The target is a DUF3768 domain-containing protein from Hyphomicrobiales.

Target sequence: MLNDTNTATIRSLNDGFRRNLVFGGTVLLTQGVTCLEPDRLAELLEAVRTFDSFTPDNDPHGEHDFGAIDQNAVRYFWKIDYYDLSKKAYSPDPANSTVTQRVMTIMRADEY

Starting minibinder sequence: MRPRRFRVSLKDLAEIFAKLAEEQGFTVEYVEEEEDDDGNEAIVLYPKKDGQAYPFEFYAKFYR

Predicted structure:
């Protein structure tokens, strides 16, 4: 019961952050992403914002916290991690945004 | 000809993310640049909506 409610809450927080990229967390871009021209970076960010290809195989816990995007013959990953407010440990409750700092990392697959 | 090497500048990152904030109905009044102890650079945008400021950070790692 609580796990199902927590999962739906976590998924909602992740989707909200992923779709806007401005609020609900911090975005970290690795070197494989920051080497892109600005137009290509904007396209990759748009692909992250509109990502909806979750399946039971690639999203078995239903949290919507990871995805793969193929763009211009390169594979990228995005991944949301849940930290406590100090960003030094895992969040004590990822379903509670007041005690969680979400960090989305966008990276080339070969950087993971 | 030499191969071109590209790096998105912090200014380009700030512009991209300021556009995203404006699409969500916010005004971005300030952009700050930060550097952590490991040399990672980040921007901090200060979007406002309904009088509330929302700082957030982006980190760019540079290939050596």
């Amino acid at each position: 019961m609580l796990n199902d409610t927590n999962t739906a809450t976590i998924r909602s927080l992740n989707d909200g952050f992923r779709r806007n990229l401005v609020f609900g967390g911090t975005v970290l871009l690795t070197q494989g992403v920051t080497c892109l021209e600005p137009d290509r970076l904007a396209e990759l960010l748009e692909a992250v914002r509109t990502f909806d290809s979750f399946t039971p195989d690639n999203d078995p816990h239903g949290e919507h916290d990871f995805g793969a995007i193929d763009q211009n013959a390169v594979r990228y990953f995005w991944k949301i991690d849940y930290y406590d407010l100090s960003k030094k440990a895992y969040s004590p409750d990822p379903a509670n945004s007041t005690v969680t700092q979400r960090v989305m990392t966008i990276m080339r697959a070969d950087e993971y | 000809m030499r191969p071109r090497r590209f790096r998105v500048s912090l200014k380009d990152l700030a512009e991209i993310f300021a556009k995203l904030a404006e699409e969500q109905g916010f005004t971005v009044e300030y952009v700050e640049e930060e550097e952590d102890d490991d040399g990672n650079e980040a921007i901090v945008l200060y979007p406002k909506k309904d009088g509330q400021a929302y700082p957030f950070e982006f980190y760019a790692k540079f290939y050596r």

Every structure and every effect on binding described here is a computed prediction, not a measurement.

Is binding to the target preserved in the F58I variant, which replaces a phenylalanine on the binder's third strand that rests against target V27? It is predicted to be preserved and improved, so the edit is carried forward. The isoleucine only grazes V27, while binder Q24 gains a hydrogen bond to the backbone of target N20. The local contact does not explain the gain, but β-branched side chains suit strands, and this one may let the binder settle more favorably.

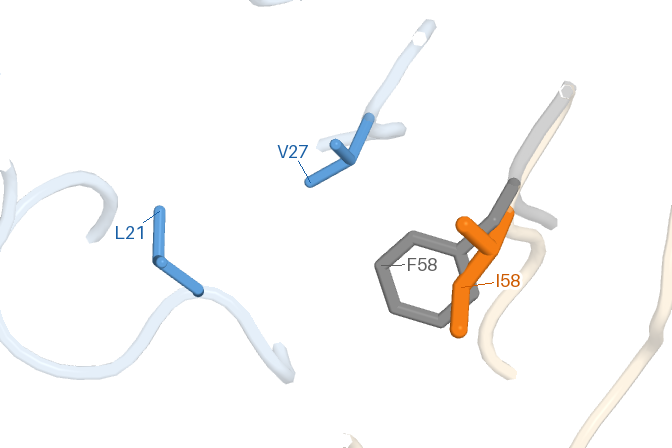
F58I beside target L21 and V27, with the old side chain in gray, the new one in orange and target residues in blue. Each close-up shows one of several predicted models, with close polar atoms joined by dashes; some don't hold up in repeat predictions, and the text doesn't count them.

Binder A21, in the first helix, sits against target V22, and binder A60, on the third strand, brushes target L29 and T34. Is A21L+A60Y an upgrade? No, it is a predicted downgrade, and both alanines stay. The leucine still meets V22 and the tyrosine presses on L29 and T34, but binder F17 loses target V27 and binder F62 loses T34. Added bulk may prop the surfaces apart, though this variant cannot show which edit is responsible.

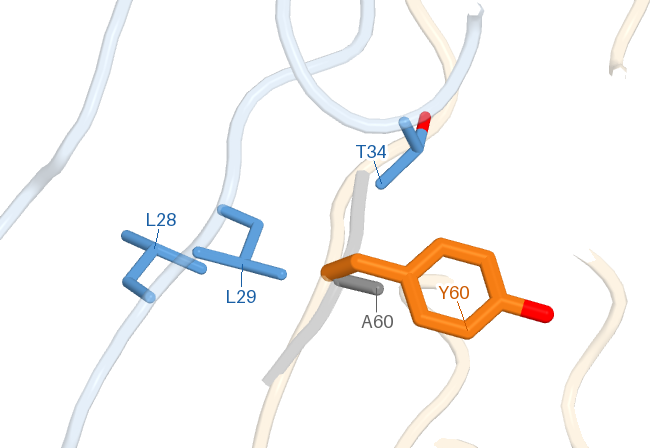
A60Y with target L28, L29 and T34.

Imagine a binder that differs from the best design so far only by L13V, shortening a first-helix side chain that contacts target L29. How would its affinity compare? The predicted affinity is lower, so leucine stays. Valine still reaches L29, and binder V8 even adds contacts with target L36 and E37, so the contacts offer no clear explanation. Valine's weaker preference for helices may contribute.

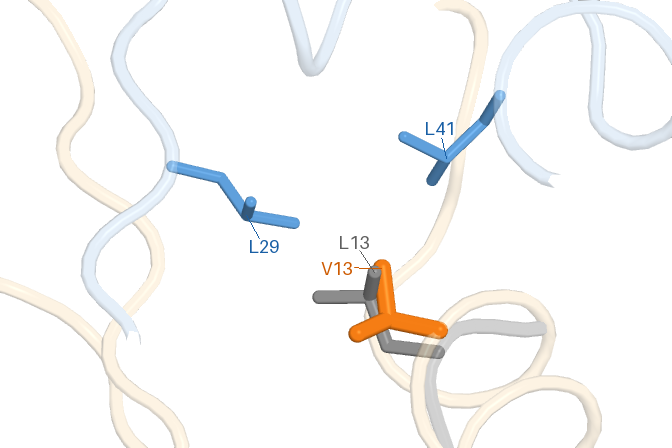
L13V with target L29 and L41.

Does binding survive P47L, an edit on the binder's second strand where proline only skims target V22? It survives and improves in the prediction, and L47 joins I58 in the design. Leucine touches V22 just as lightly, and binder F6 loses contact with target E37. The benefit may instead lie within the binder, since replacing proline restores a backbone NH and removes a constraint that strands often tolerate poorly.

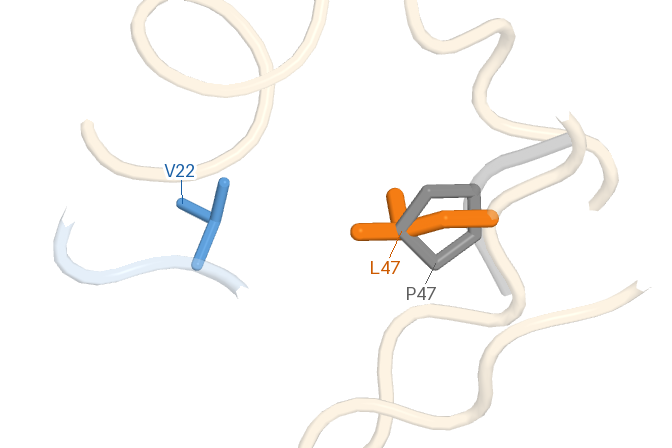
P47L with target V22.

On the third strand, binder F56 nestles against target L21, V22 and V27. In the loop beyond, binder F62 leans on target T34 and makes a backbone hydrogen bond to target Q31. Is F56W+F62L an upgrade? No, it is modelled as a downgrade, and neither edit is kept.

Tryptophan stays against L21 and V22 and hydrogen-bonds to the L21 backbone, but gives up V27, while the new leucine merely grazes Q31. Binder E57 also loses its backbone pairing with V27 and its salt bridge to target K87. The larger ring may disturb the pairing of the binder and target strands, although either edit could carry the cost.

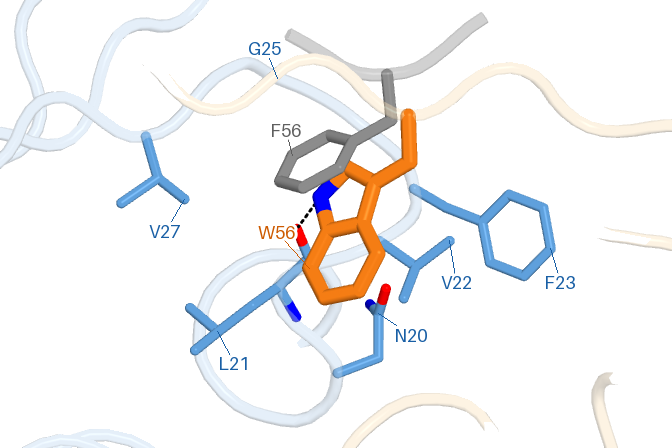
F56W with target N20, L21, V22, F23, G25 and V27.

Suppose the only edit is P3T, in a loop near the binder's N terminus that makes no lasting contact with the target. How would affinity compare? It is predicted to be roughly unchanged, and proline stays. Threonine finds no stable partner either, which probably explains the indifference, even though binder F6 regains target E37.

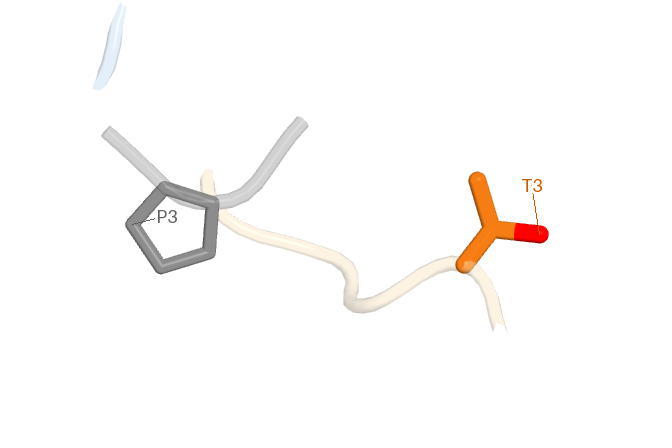
P3T, with the old binder laid onto the new pose and no target residue near enough to draw.

Is binding preserved in the Y63S variant, which removes a ring in the binder's C-terminal loop that lies against target Q31? Yes, predicted binding is essentially preserved, though the edit is not adopted. Serine also contacts Q31, suggesting that this position does not need a large aromatic side chain.

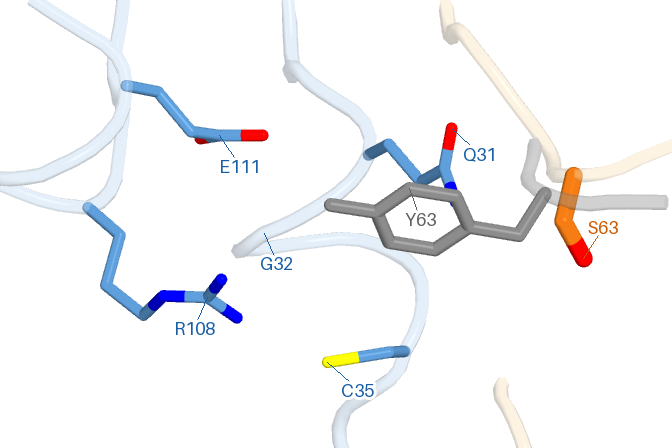
Y63S with target Q31, G32, C35, R108 and E111.

Is F62L alone an upgrade, given that this loop phenylalanine touches target T34 and forms a backbone hydrogen bond to target Q31? No, it is a computed downgrade and is set aside. Leucine keeps the T34 contact, but the hydrogen bond disappears and binder L13 parts from target L29. A flat ring may seat this loop better than a branched aliphatic side chain does. This edit could therefore account for some of the loss with F56W+F62L, leaving the effect of tryptophan alone unknown.

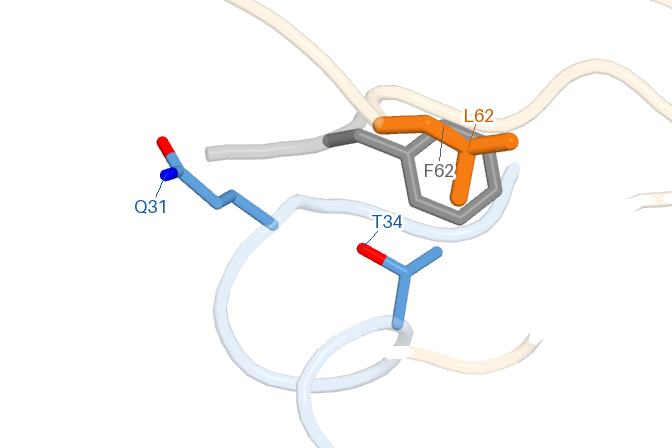
F62L with target Q31 and T34.

Now picture F62Y, which adds a hydroxyl to that same phenylalanine beside target T34 and Q31. Where would affinity stand against the best design so far? It is predicted to be higher, and Y62 is carried forward. Tyrosine rests on T34 and, like leucine, lacks the hydrogen bond to Q31, so that bond cannot be what separates their outcomes. The comparison points to the aromatic ring as useful. The hydroxyl may suit a partly exposed site, but no new contact explains its advantage.

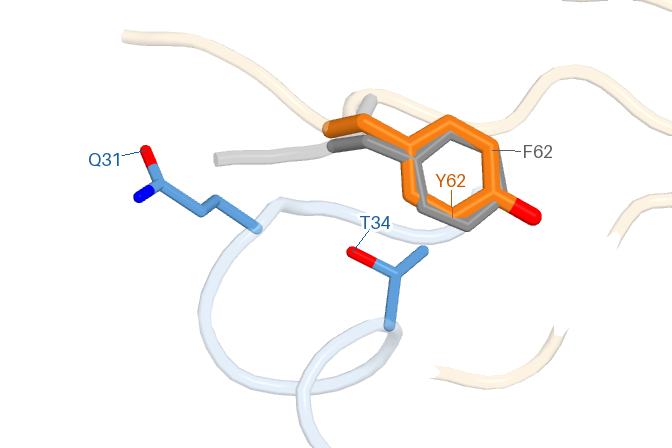
F62Y with target Q31 and T34.

In the binder's terminal loops, F6 currently lies against target E37, and R64 makes a backbone hydrogen bond to target Q31. Does binding hold up in the F6G+R64Q variant? It is predicted to hold and improve, so both edits are kept. Glycine only brushes target L36 and E37, and glutamine has just a glancing contact with Q31. Lighter contacts do not readily explain a gain. Removing a greasy ring from beside a carboxylate, or freeing the loop, might help, but neither edit can be credited separately.

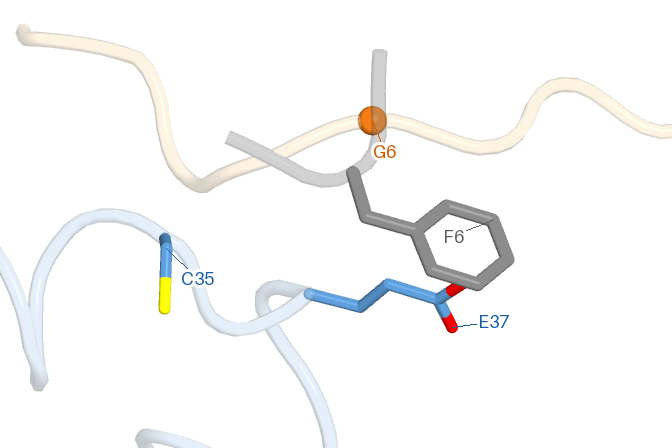
F6G with target C35 and E37.

Is R7E an upgrade, reversing the charge of a binder loop residue that lies along target T34 and C35? No, the prediction makes it more of a sidegrade, and arginine remains. Glutamate keeps C35 and lets go of T34. Both target residues are uncharged, which may be why the sign of the charge matters little.

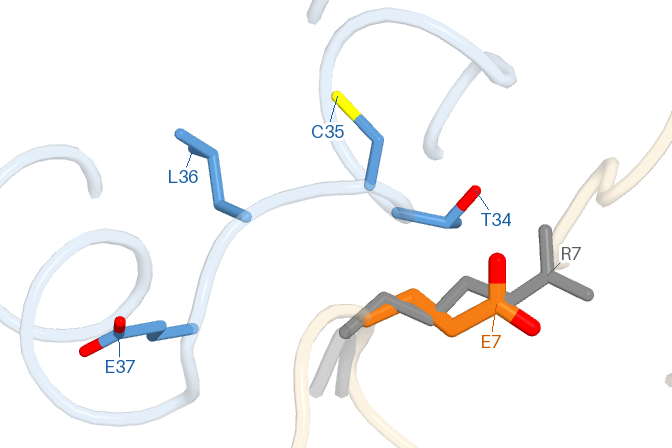
R7E with target T34, C35, L36 and E37.

Consider a variant carrying just D50G, at a binder loop position with no persistent target contact. How would its affinity compare? The expected affinity is comparable, and aspartate is retained. Glycine does not engage the target either, so the lost charge and added flexibility appear to have little bearing on the interface.

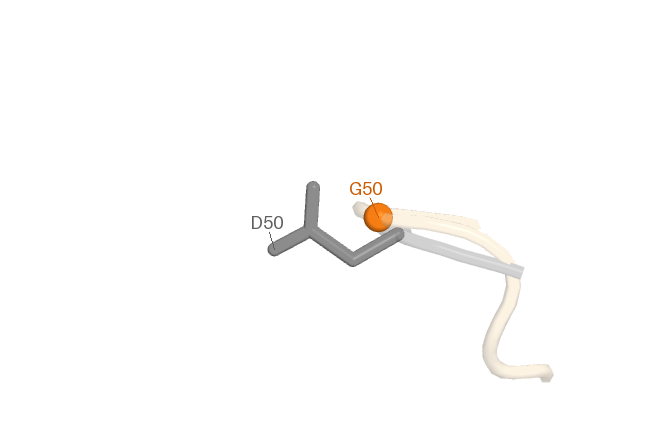
D50G, with no target residue close enough to be shown.

Is binding preserved with E23K, where the glutamate in the binder's first helix only just reaches target R49? Yes, it is essentially preserved in the prediction, and the design keeps E23. Lysine puts a positive charge near the positive R49, which might seem costly. Both side chains are long and flexible, however, and water may screen their repulsion.

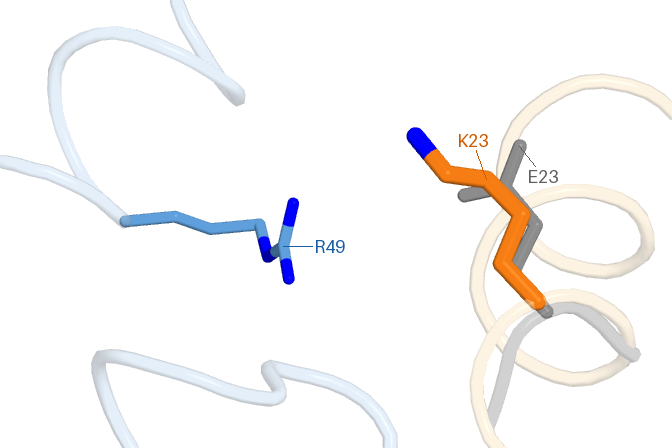
E23K with target R49.

Next along that helix, binder Q24 lies against target N20 and hydrogen-bonds to its backbone. Is Q24S an upgrade? No, it is a predicted sidegrade, so glutamine stays. The shorter serine loses the hydrogen bond and only skims target N20 and V22, and binder K61 loses its contact with target L28. Meanwhile, binder E23 forms a salt bridge with target R49, which may offset those losses.

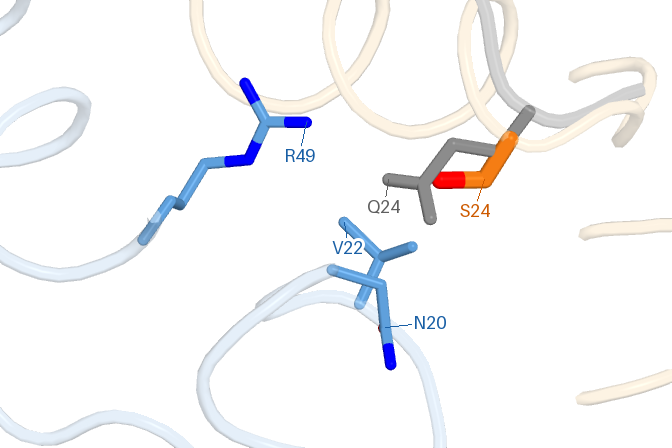
Q24S with target N20, V22 and R49.

Binder F17 reaches from the first helix to target V27 and L45. Binder K61, on the third strand, contacts target L28 and T30, pairs with the backbones of target L29 and Q31, and makes a backbone hydrogen bond to target T34. How would affinity compare after F17I+K61L? It is predicted to be far lower, and both edits are dropped.

Isoleucine loses V27 and scarcely reaches target V22 and L45. Leucine keeps the strand pairing and touches target L28, L29 and T30, but the hydrogen bond to T34 is gone, as is binder V8's side-chain contact there. New contacts from binder I16 to target A42 and from binder I58 to V27 do not compensate. An underfilled hydrophobic patch and a looser hold around T34 are both plausible causes, and the paired edits leave their shares unresolved.

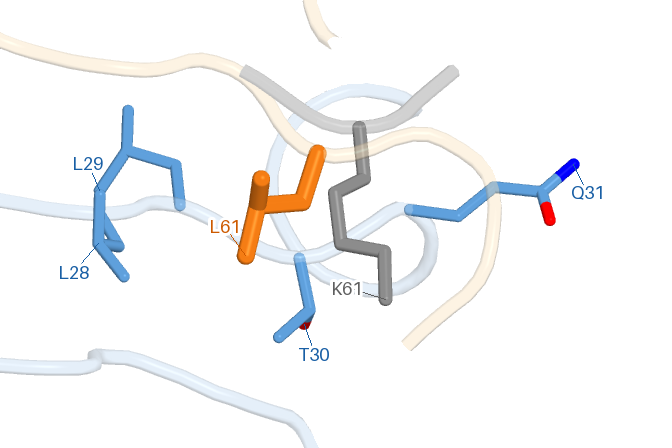
K61L with target L28, L29, T30 and Q31.

Is binding preserved in the A21V variant, which enlarges the first-helix alanine facing target V22? No, predicted binding is reduced, and alanine stays. Valine still meets V22, but binder V8, L13 and F17 lose their packing against target T34, L29 and V27, respectively. The contact between F17 and V27 also vanishes with A21L+A60Y, which suggests that a small residue at position 21 lets the helix lie close to the target.

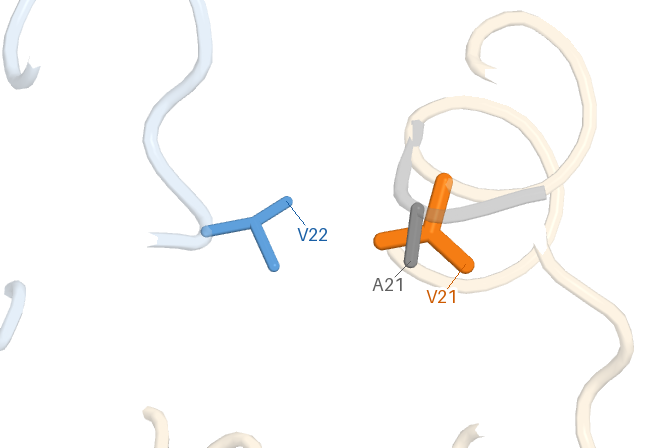
A21V with target V22.

The best design overall carries F6G+P47L+F58I+F62Y+R64Q. It is predicted to bind far better than the starting design, and its interface is modelled with confidence.

Final sequence: MRPRRGRVSLKDLAEIFAKLAEEQGFTVEYVEEEEDDDGNEAIVLYLKKDGQAYPFEIYAKYYQ

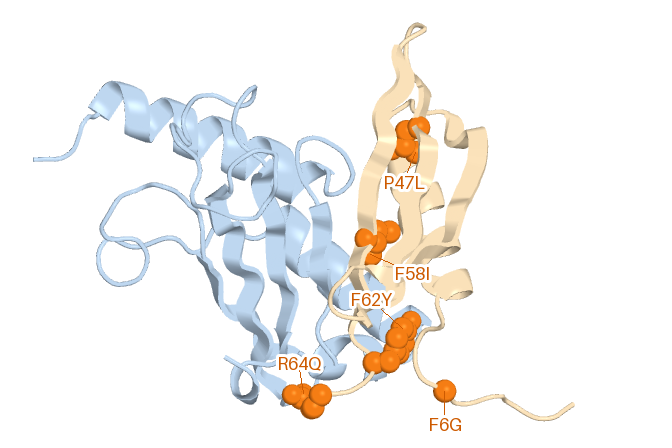
The whole final complex, with the target in pale blue, the binder in pale orange and side chains that differ from the start as orange spheres.

For this target, the predictions favor a binder that pairs a strand with the target's strand and lays a hydrophobic helix face alongside. Binder E57, Y59 and K61 supply backbone hydrogen bonds along target V27, L29 and Q31, with E57 also forming a salt bridge to target K87. Binder V8 pairs with the backbones of target T34 and L36. On the helix, the favored design places L13 against target L29, I16 against target P38 and L41, the large ring of F17 against target V27 and L45, and the small A21 against target V22. The binder's aromatic F26, Y54 and F56 cover the target's greasy loop from L21 to F23, although many of these contacts are never probed by an isolated edit.

Around that core, the predictions favor isoleucine at binder position 58, leucine over proline at 47, and an aromatic residue at 62, with tyrosine the best of those tried. G6 and Q64 are favored as a pair, while positions 3, 7, 23, 24, 50 and 63 tolerate the edits made there without benefit. The predictions argue against valine at 13, extra bulk at 21, leucine at 62 and especially F17I+K61L. They also caution against enlarging a side chain for a new local contact when the price is the helix's packing or the strand's backbone pairing.